The surface this antibody Fv covers on its target, an ATP-binding protein from Pseudoalteromonas, runs from the end of a helix, across a short strand, to the helix and tail that close the chain. The N-terminus and a nearby loop lie at one edge. Exposed backbone alternates here with hydrophobic and charged side chains.

Target sequence: MKNIIFVSGIHGSGKGTLCAQLSSITGISNHSCSQIIKDNSNYVEHSKFVSKAEENQTILLHGISNLKDTSFLLDGHFCLLAKDHSIIEIDDTIFIKMSPTKIIHVVCNEKIIEKRLKDRDGNSIDLSILKEMQHKETVKAKELACKLGIPIYEYNSGDHISDLTDWLKNS

Starting binder: VH: EVQLVESGGGLVQPGGSLRLSCAASGFTLDVGQMHWVRQAPGKGLEWVAYIQLLSGRTYYADSVKGRFTISADTSKNTAYLQMNSLRAEDTAVYYCARVSPKGPGLGLAYWGQGTLVTVSS VL: DIQMTQSPSSLSASVGDRVTITCRASQSIYKYLAWYQQKPGKAPKLLIYSASSLQSGVPSRFSGSRSGTDFTLTISSLQPEDFATYYCQQVASNRWTFGQGTKVEIK

The predicted pose of the binder on its target:
């Protein structure tokens, strides 16, 4: 059974940067859900819509089982944006099967997220939708942590990282 | 409404075995965590073990690892502590306890009354 | 394992006094610190979870705070029913750890 530290946060929250920093400091390898799905199915990851959600979950669990690492950071998210701009919550089944041992939940000021997405993609999601997505992501992260009986660290993007790296030393 | 009731304590010789039970009522043992905590006579609290009910992951204090096994049976709504190779220093009141299933915080919100285990020749 | 150093080991106080008990963690535990009250012959009772969140049914005279790895339980005006032993507990790691306890006695 793998020791998975799930790192959640909406796109543009800075969780990729955080995972790289944590990996460098702690030596814990990092992976992303989107990259694992892409590597195991030729699936194009830039899609934010639900049309292949169940297929992606199966591919993801298969890809995770094939990793050589037994302990790692895994970045992902609990919510997706559908084509009609509705927010789709991913079913708990995938996360229960993953059985993470910790959650790190990354939050960031939505205006900063908006700017990051514009700089990265040439366009961004409406600020009101970003606020709703991050709120739902945070609620889902806390609910899953409670259900699984695991700790959650709420990290504000841009904060000093040393408390979090020290917290990760706990076995 | 929510209750945890321990049973199975008693007098046992060193090297012996004992199985404690923690019967739950007022909620289902299906999610979250169940714990065992002990307290030797006149001493402080010592955490012993816990189980994550959905994953089946178990964790033990170093003092009991390899000798004690925590488990749960959802069909009987009961958690167990199997104690093998008992030593005099295992003499204590044993509590079962639970993290609240409704909140994001970790803390032992529900406790049983405790059951005494005495390990003596 | 994460060591929890609780102080003082005991204190004497009068009804109405402000009481402060401290706990220090040997490394970061984030906010994953709980406080318990225990009376003789009884199971512990959860007072505070997540360092500062008051458990349901616990009087508002109890409060908790965090500064780095230092944690404080405060009873703002001690009542007769508050004479008990208090424990902190880190709940951040896979192996949870109690402080040694603080006995609060009648002066």
């Amino acid at each position: 059974m793998k020791n998975i530290i799930f790192v959640s946060g909406i796109h543009g929250s800075g969780k990729g940067t955080l995972c790289a920093q944590l990996s460098s400091i702690t030596g814990i390898s990092n992976h992303s859900c989107s990259q694992i799905i892409k590597d195991n199915s030729n699936y194009v990851e830039h899609s934010k819509f639900v049309s292949k959600a169940e297929e992606n979950q199966t591919i993801l669990l298969h890809g995770i089982s094939n990793l050589k690492d037994t302990s790692f950071l895994l970045d992902g998210h609990f919510c997706l944006l559908a084509k009609d701009h509705s927010i789709i919550e991913i079913d708990d089944t995938i996360f229960i099967k993953m059985s993470p041992t910790k959650i790190i939940h990354v939050v960031c000021n939505e205006k900063i997220i908006e700017k990051r997405l514009k700089d990265r993609d040439g366009n961004s999601i409406d600020l009101s939708i970003l606020k709703e997505m991050q709120h739902k992501e945070t609620v889902k992260a806390k609910e899953l942590a409670c259900k699984l009986g695991i700790p959650i660290y709420e990290y504000n993007s841009g904060d000093h990282i040393s408390d979090l790296t020290d917290w990760l030393k706990n076995s | 409404e929510v209750q945890l009731v321990e049973s199975g304590g008693g007098l046992v010789q060193p090297g012996g075995s004992l199985r404690l039970s923690c019967a739950a009522s007022g909620f289902t043992l299906d999610v979250g965590q169940m714990h065992w905590v002990r307290q030797a006579p006149g001493k402080g609290l010592e955490w012993v073990a816990y189980i994550q009910l959905l994953s089946g992951r178990t964790y033990y204090a170093d003092s009991v690892k390899g000798r004690f096994t925590i488990s749960a049976d959802t069909s009987k709504n009961t958690a167990y502590l199997q104690m093998n190779s008992l030593r005099a220093e295992d003499t204590a009141v044993y509590y079962c306890a639970r993290v609240s299933p409704k909140g994001p915080g970790l803390g032992l919100a529900y406790w049983g009354q405790g059951t005494l285990v005495t390990v003596s020749s | 394992d994460i060591q929890m150093t609780q102080s003082p080991s005991s204190l004497s106080a009068s009804v109405g006094d402000r009481v402060t008990i401290t706990c220090r963690a040997s490394q970061s535990i984030y906010k994953y610190l709980a406080w318990y009250q225990q009376k003789p012959g009884k199971a512990p009772k959860l007072l505070i979870y997540s360092a500062s969140s008051l458990q349901s049914g616990v009087p508002s005279r109890f409060s908790g705070s965090r500064s780095g790895t230092d944690f404080t339980l405060t009873i703002s005006s001690l009542q007769p029913e508050d004479f008990a032993t208090y424990y902190c507990q880190q709940v951040a790691s896979n192996r949870w750890t109690f402080g040694q306890g603080t006995k609060v006695e009648i002066k």

All structures and binding effects described here are computed, and none is measured. Binder residues carry H: or L: for the heavy or light chain and are numbered sequentially along each, while target residues have no prefix.

At the outset, the heavy chain hydrogen-bonds to the backbone of Lys147 and Gly149, rests H:Leu54 against Ile96, Lys147 and Leu148, and reaches the loop at Ser99 with H:Arg57. The light chain lays L:Tyr30 and L:Tyr32 along the strand and forms salt bridges to Glu154 and Asp163. Each step makes one substitution in the parent sequence, the best design up to that point.

The first step is H:Pro101Leu, in CDR-H3, and modelling suggests better binding to the target. Proline only grazes Cys146, whereas leucine packs against it, and H:Pro104 now meets Lys142. A longer aliphatic side chain suits the nonpolar cysteine, which probably outweighs the light-chain contacts lost at Asp166 and Asn170. The substitution enters the parent sequence.

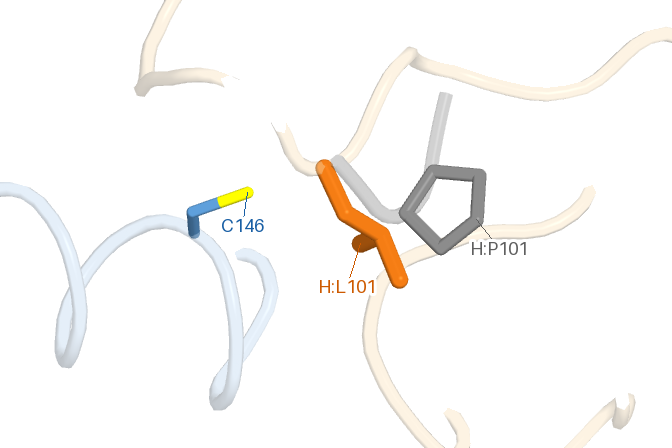
H:Pro101Leu beside Cys146, with the old side chain in gray, the new one in orange and the target in blue. In every panel, a dashed line is a polar contact in that particular model; some don't hold up in repeat predictions, and the text doesn't count them.

Following L:Ala92Leu, in CDR-L3, the complex shows impaired predicted binding. Alanine lies at the fringe of Pro151, Trp167 and Asn170, and leucine reaches far enough to pack on Trp167. However, L:Asn94 loses its hold on Ser171, and L:Tyr30 its hydrogen bond to Glu154. The extra bulk may unsettle its neighbours, and alanine stays.

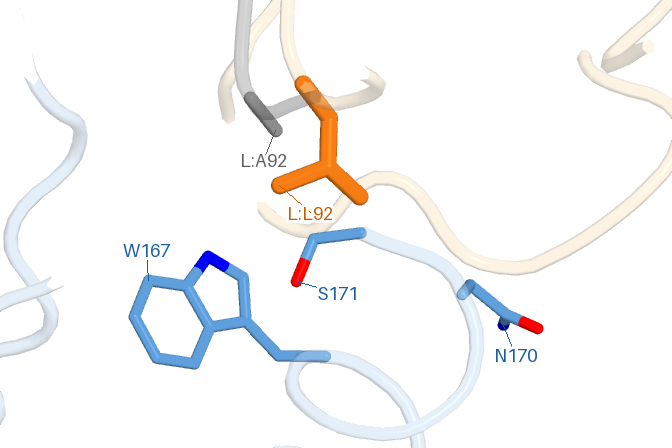
L:Ala92Leu with Trp167, Asn170 and Ser171.

L:Tyr30Glu, in CDR-L1, is a large predicted loss for binding. The tyrosine packs on Tyr153 and hydrogen-bonds to the backbone of Glu154; with glutamate, no reliable binding arrangement emerges. Giving up that packing is a plausible cause, perhaps compounded by placing a negative charge near Glu154 and Asp163.

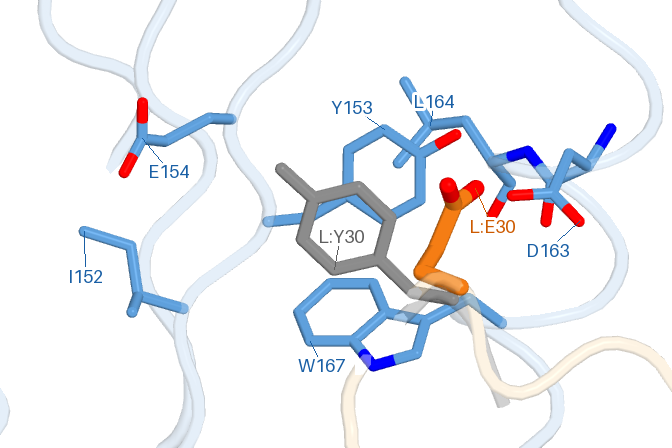
L:Tyr30Glu overlaid on the parent pose, near Tyr153, Glu154 and Asp163.

In a word, the prediction for H:Leu101Phe is "worse". Leucine sits against Cys146, but the larger ring hardly reaches it, and the contact between H:Pro104 and Lys142 disappears. Since both proline and phenylalanine make little contact here, the site seems to reward the shape of leucine more than hydrophobic bulk as such. Leucine is retained.

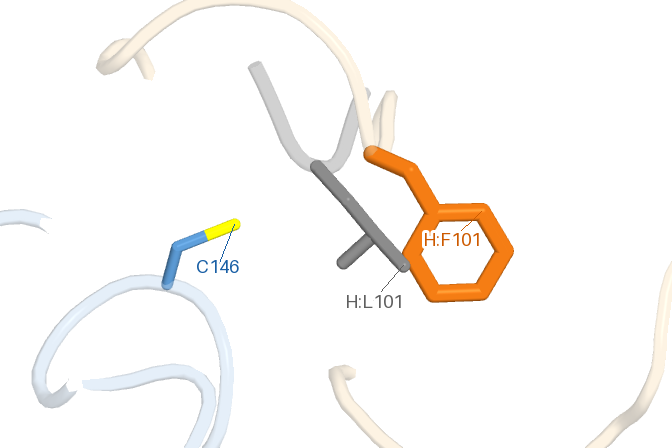
H:Leu101Phe beside Cys146.

Set against the parent sequence, the CDR-H2 variant H:Gln52Tyr is far inferior in computed binding. Glutamine lies against Gly149 and hydrogen-bonds to its backbone, while the tyrosine variant cannot be placed on the target with confidence. Glycine leaves its backbone open to a slim, flexible amide, and a rigid ring probably cannot make the same close approach.

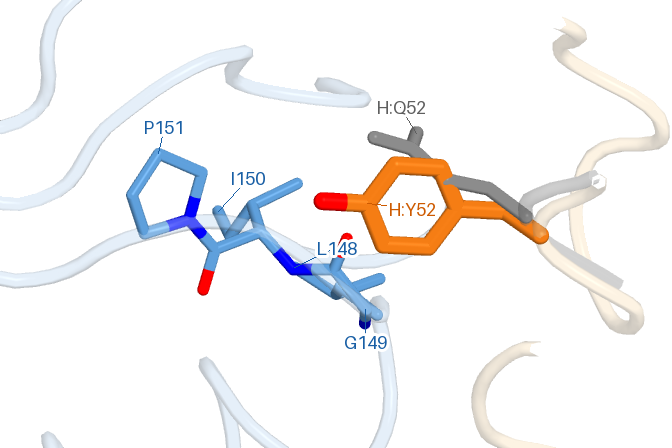
H:Gln52Tyr overlaid on the parent pose, near Leu148, Gly149, Ile150 and Pro151.

For L:Asn94Thr, in CDR-L3, the expected binding is on par with that of the parent sequence. Asparagine packs on the terminal Ser171 and shares a backbone hydrogen bond with it, whereas threonine makes no lasting contact. Chain ends are often mobile, which may be why this contact is worth so little. The parent keeps asparagine.

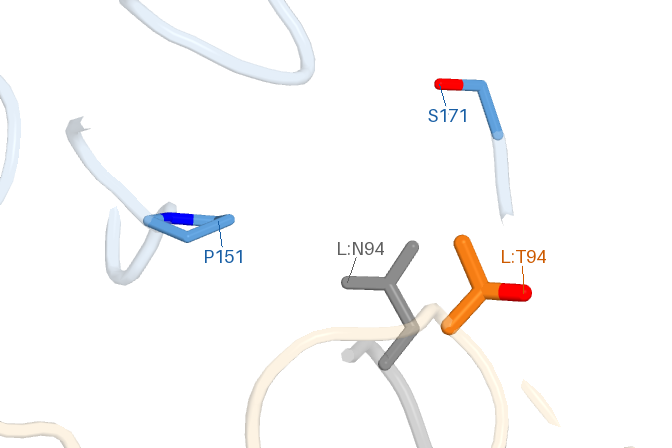
L:Asn94Thr with Pro151 and Ser171.

Modelling L:Tyr30Asn suggests much poorer binding. The tyrosine's contacts with Tyr153 and Glu154 again give way to a complex with no dependable pose. Asparagine is neutral, so charge repulsion cannot be the whole explanation at this position. Like glutamate, it offers little nonpolar surface to Tyr153.

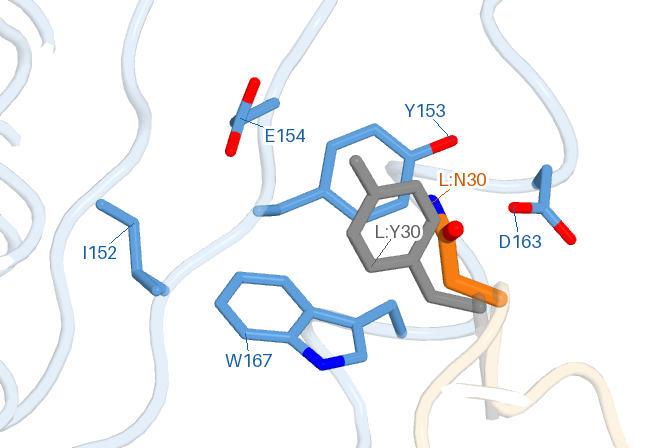
L:Tyr30Asn overlaid on the parent pose, near Ile152, Tyr153 and Glu154.

Following H:Gly105Asn, in CDR-H3, predicted binding improves. Neither glycine nor asparagine touches the target consistently, and elsewhere L:Ser28 merely trades a hydrogen bond with Asp163 for packing on Asp166. The contacts do not explain the gain, although replacing a glycine could restrain the loop. The parent sequence now carries both H:Leu101 and H:Asn105.

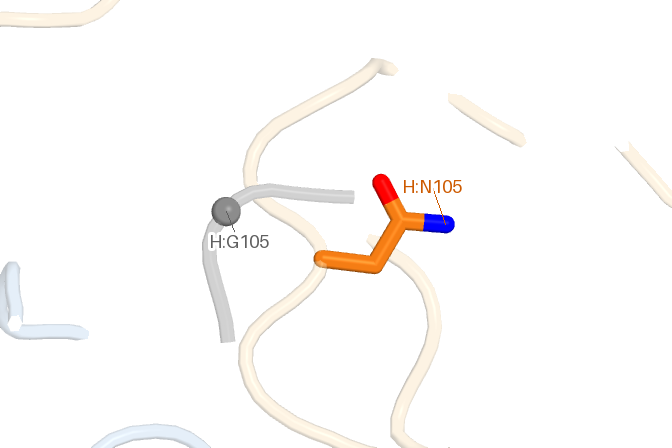
H:Gly105Asn, with no target residue near enough to be drawn.

L:Asn94Gly is binding-neutral in the calculation. Removing the side chain reduces the packing on Ser171 to a glancing touch, while L:Gln27 gains packing on Asn170 and L:Ser28 regains its bond to Asp163. Together with the threonine result, this implies that the asparagine contributes little. With no advantage, the substitution is set aside.

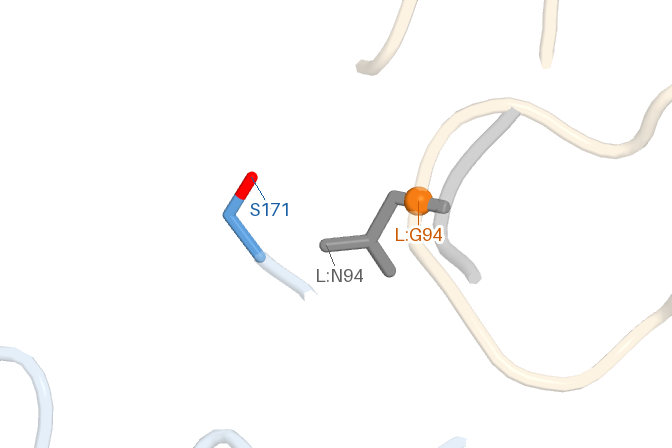
L:Asn94Gly beside Ser171.

The next step repeats L:Ala92Leu in the parent that contains H:Asn105, and the predicted verdict is "worse". Leucine once more packs on Trp167, which alanine only brushes. H:Asn105 takes over from H:Leu106 at Pro151, L:Ser28 loses its backbone bond to Asn170, and L:Asn94 leaves Ser171. In both backgrounds the new hydrophobic contact comes with rearrangement around it, suggesting that there is little room to spare. Alanine remains.

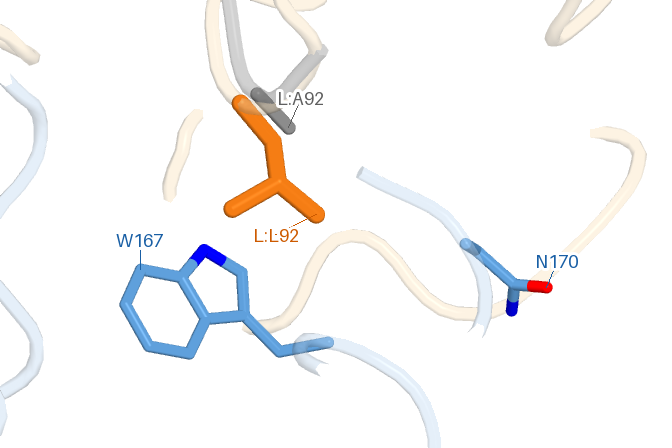
L:Ala92Leu with Trp167 and Asn170.

When L:Tyr32Leu, in CDR-L1, is compared with the parent sequence, its modelled binding proves far inferior. This tyrosine packs on both Ile152 and Trp167 and hydrogen-bonds to the Ile152 backbone. The leucine variant finds no well-defined placement. It keeps hydrophobic character but lacks the flat ring and the hydroxyl, and this step cannot tell which matters more.

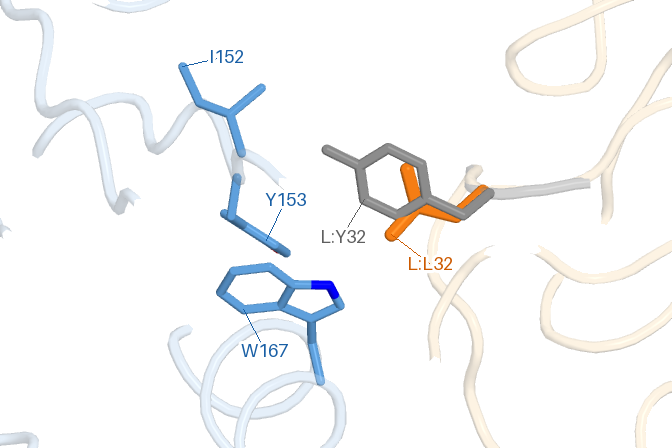
L:Tyr32Leu overlaid on the parent pose, near Ile152, Tyr153 and Trp167.

With L:Tyr30Met, binding is expected to be much weaker than that of the parent sequence. Methionine keeps neither the packing on Tyr153 nor the bond to Glu154, and the binder adopts a different pose in which this residue has no stable partner. Hydrophobicity alone is evidently insufficient, perhaps because a flexible, unbranched chain presents no firm surface.

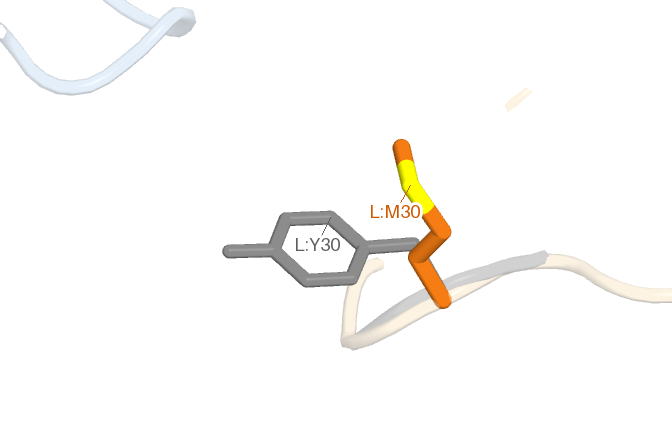
L:Tyr30Met, with the parent overlaid on the variant's pose and no target residue within drawing range.

The calculation for L:Tyr30Gly points to much poorer binding. Glycine has no side chain to offer Tyr153 or Glu154, and the pose shifts. The effects reach the heavy chain, where H:Leu101 leaves Cys146, H:Pro104 leaves Lys142 and H:Arg57 leaves Met1. L:Tyr30 thus appears to help position the whole Fv.

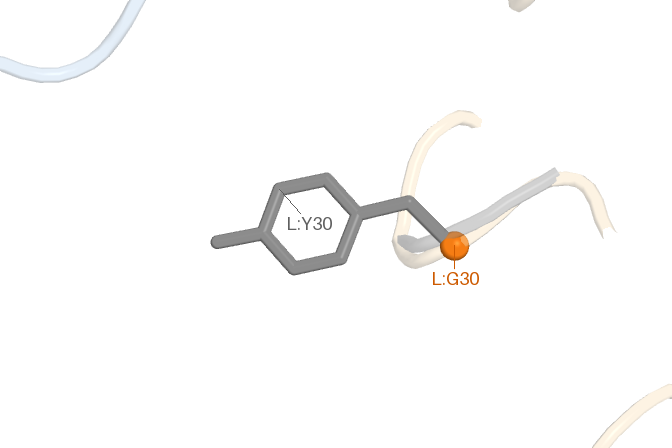
L:Tyr30Gly, with the parent overlaid on the variant's pose and no target residue shown.

After L:Tyr30Val, predicted binding is essentially unchanged. Valine still packs on Tyr153, although the hydrogen bond to Glu154 is gone. Nearby contacts adjust: H:Asn105 bonds to the Ile152 backbone, and H:Leu106 releases Pro151. Of the replacements tried here, only valine preserves both the Tyr153 contact and the computed binding. That packing is therefore the likely requirement, met by either a ring or a compact, branched side chain. The parent keeps tyrosine.

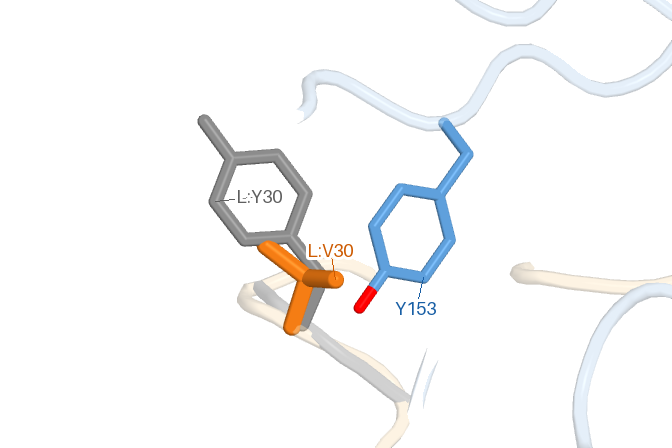
L:Tyr30Val beside Tyr153, with the parent overlaid on the variant's pose.

H:Arg57Tyr, in CDR-H2, is a predicted loss for binding. Arginine packs on Met1 and Thr101 and hydrogen-bonds to both the side chain and the backbone of Ser99. Tyrosine packs on Met1 and Ser99, but forfeits the bonds and the Thr101 contact. This loop seems better served by a long, flexible hydrogen-bond donor than by a ring, and arginine stays.

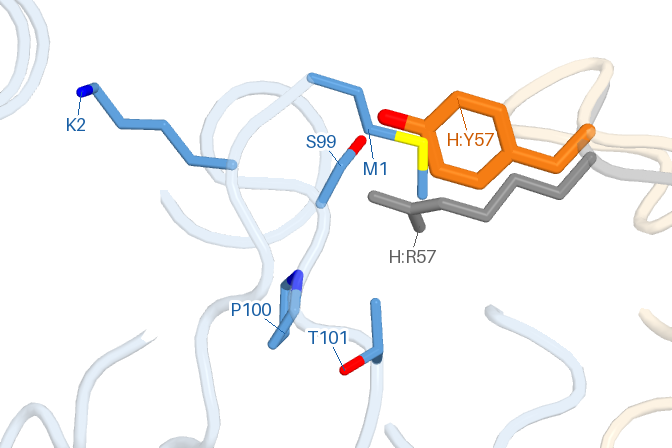
H:Arg57Tyr with Met1, Ser99 and Thr101.

The best design overall carries H:Pro101Leu and H:Gly105Asn, both in CDR-H3. It is predicted to bind better than the starting sequence, and its interface is modelled with confidence.

Final binder: VH: EVQLVESGGGLVQPGGSLRLSCAASGFTLDVGQMHWVRQAPGKGLEWVAYIQLLSGRTYYADSVKGRFTISADTSKNTAYLQMNSLRAEDTAVYYCARVSLKGPNLGLAYWGQGTLVTVSS VL: DIQMTQSPSSLSASVGDRVTITCRASQSIYKYLAWYQQKPGKAPKLLIYSASSLQSGVPSRFSGSRSGTDFTLTISSLQPEDFATYYCQQVASNRWTFGQGTKVEIK

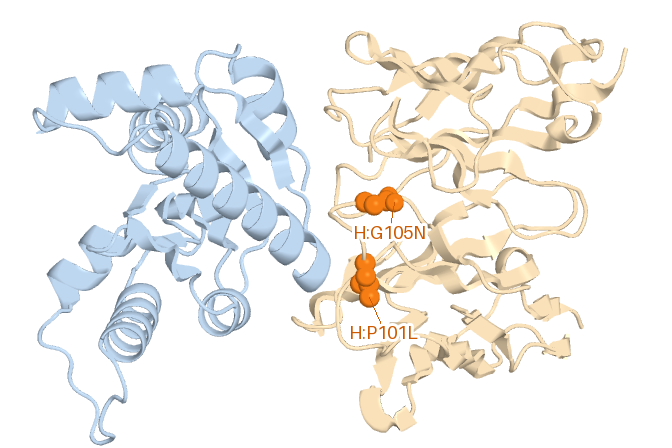
The whole final complex, with the target in pale blue, the binder in pale orange and the side chains that differ from the start as orange spheres.

The predictions favor a binder anchored on the target's stretch from Gly149 to Glu154, together with Trp167. They call for a slim hydrogen-bonding glutamine at H:52 against Gly149, tyrosine at L:32 against Ile152 and Trp167, and tyrosine or valine at L:30 against Tyr153. Around this core they favor leucine at H:101 for Cys146, arginine at H:57 for Ser99, and asparagine over glycine at H:105, for reasons the contacts leave open. The packing of H:Leu54 and the salt bridge from L:Arg66 to Asp163 persist in the final model but are untested, and L:94 tolerates both replacements tried.

The changes to avoid, on these predictions, are aromatic replacements at H:52, H:57 and H:101, leucine at L:32 or L:92, and glutamate, asparagine, methionine or glycine at L:30. On this surface, a side chain that fits its partner and leaves its neighbours in place appears to be worth more than added bulk.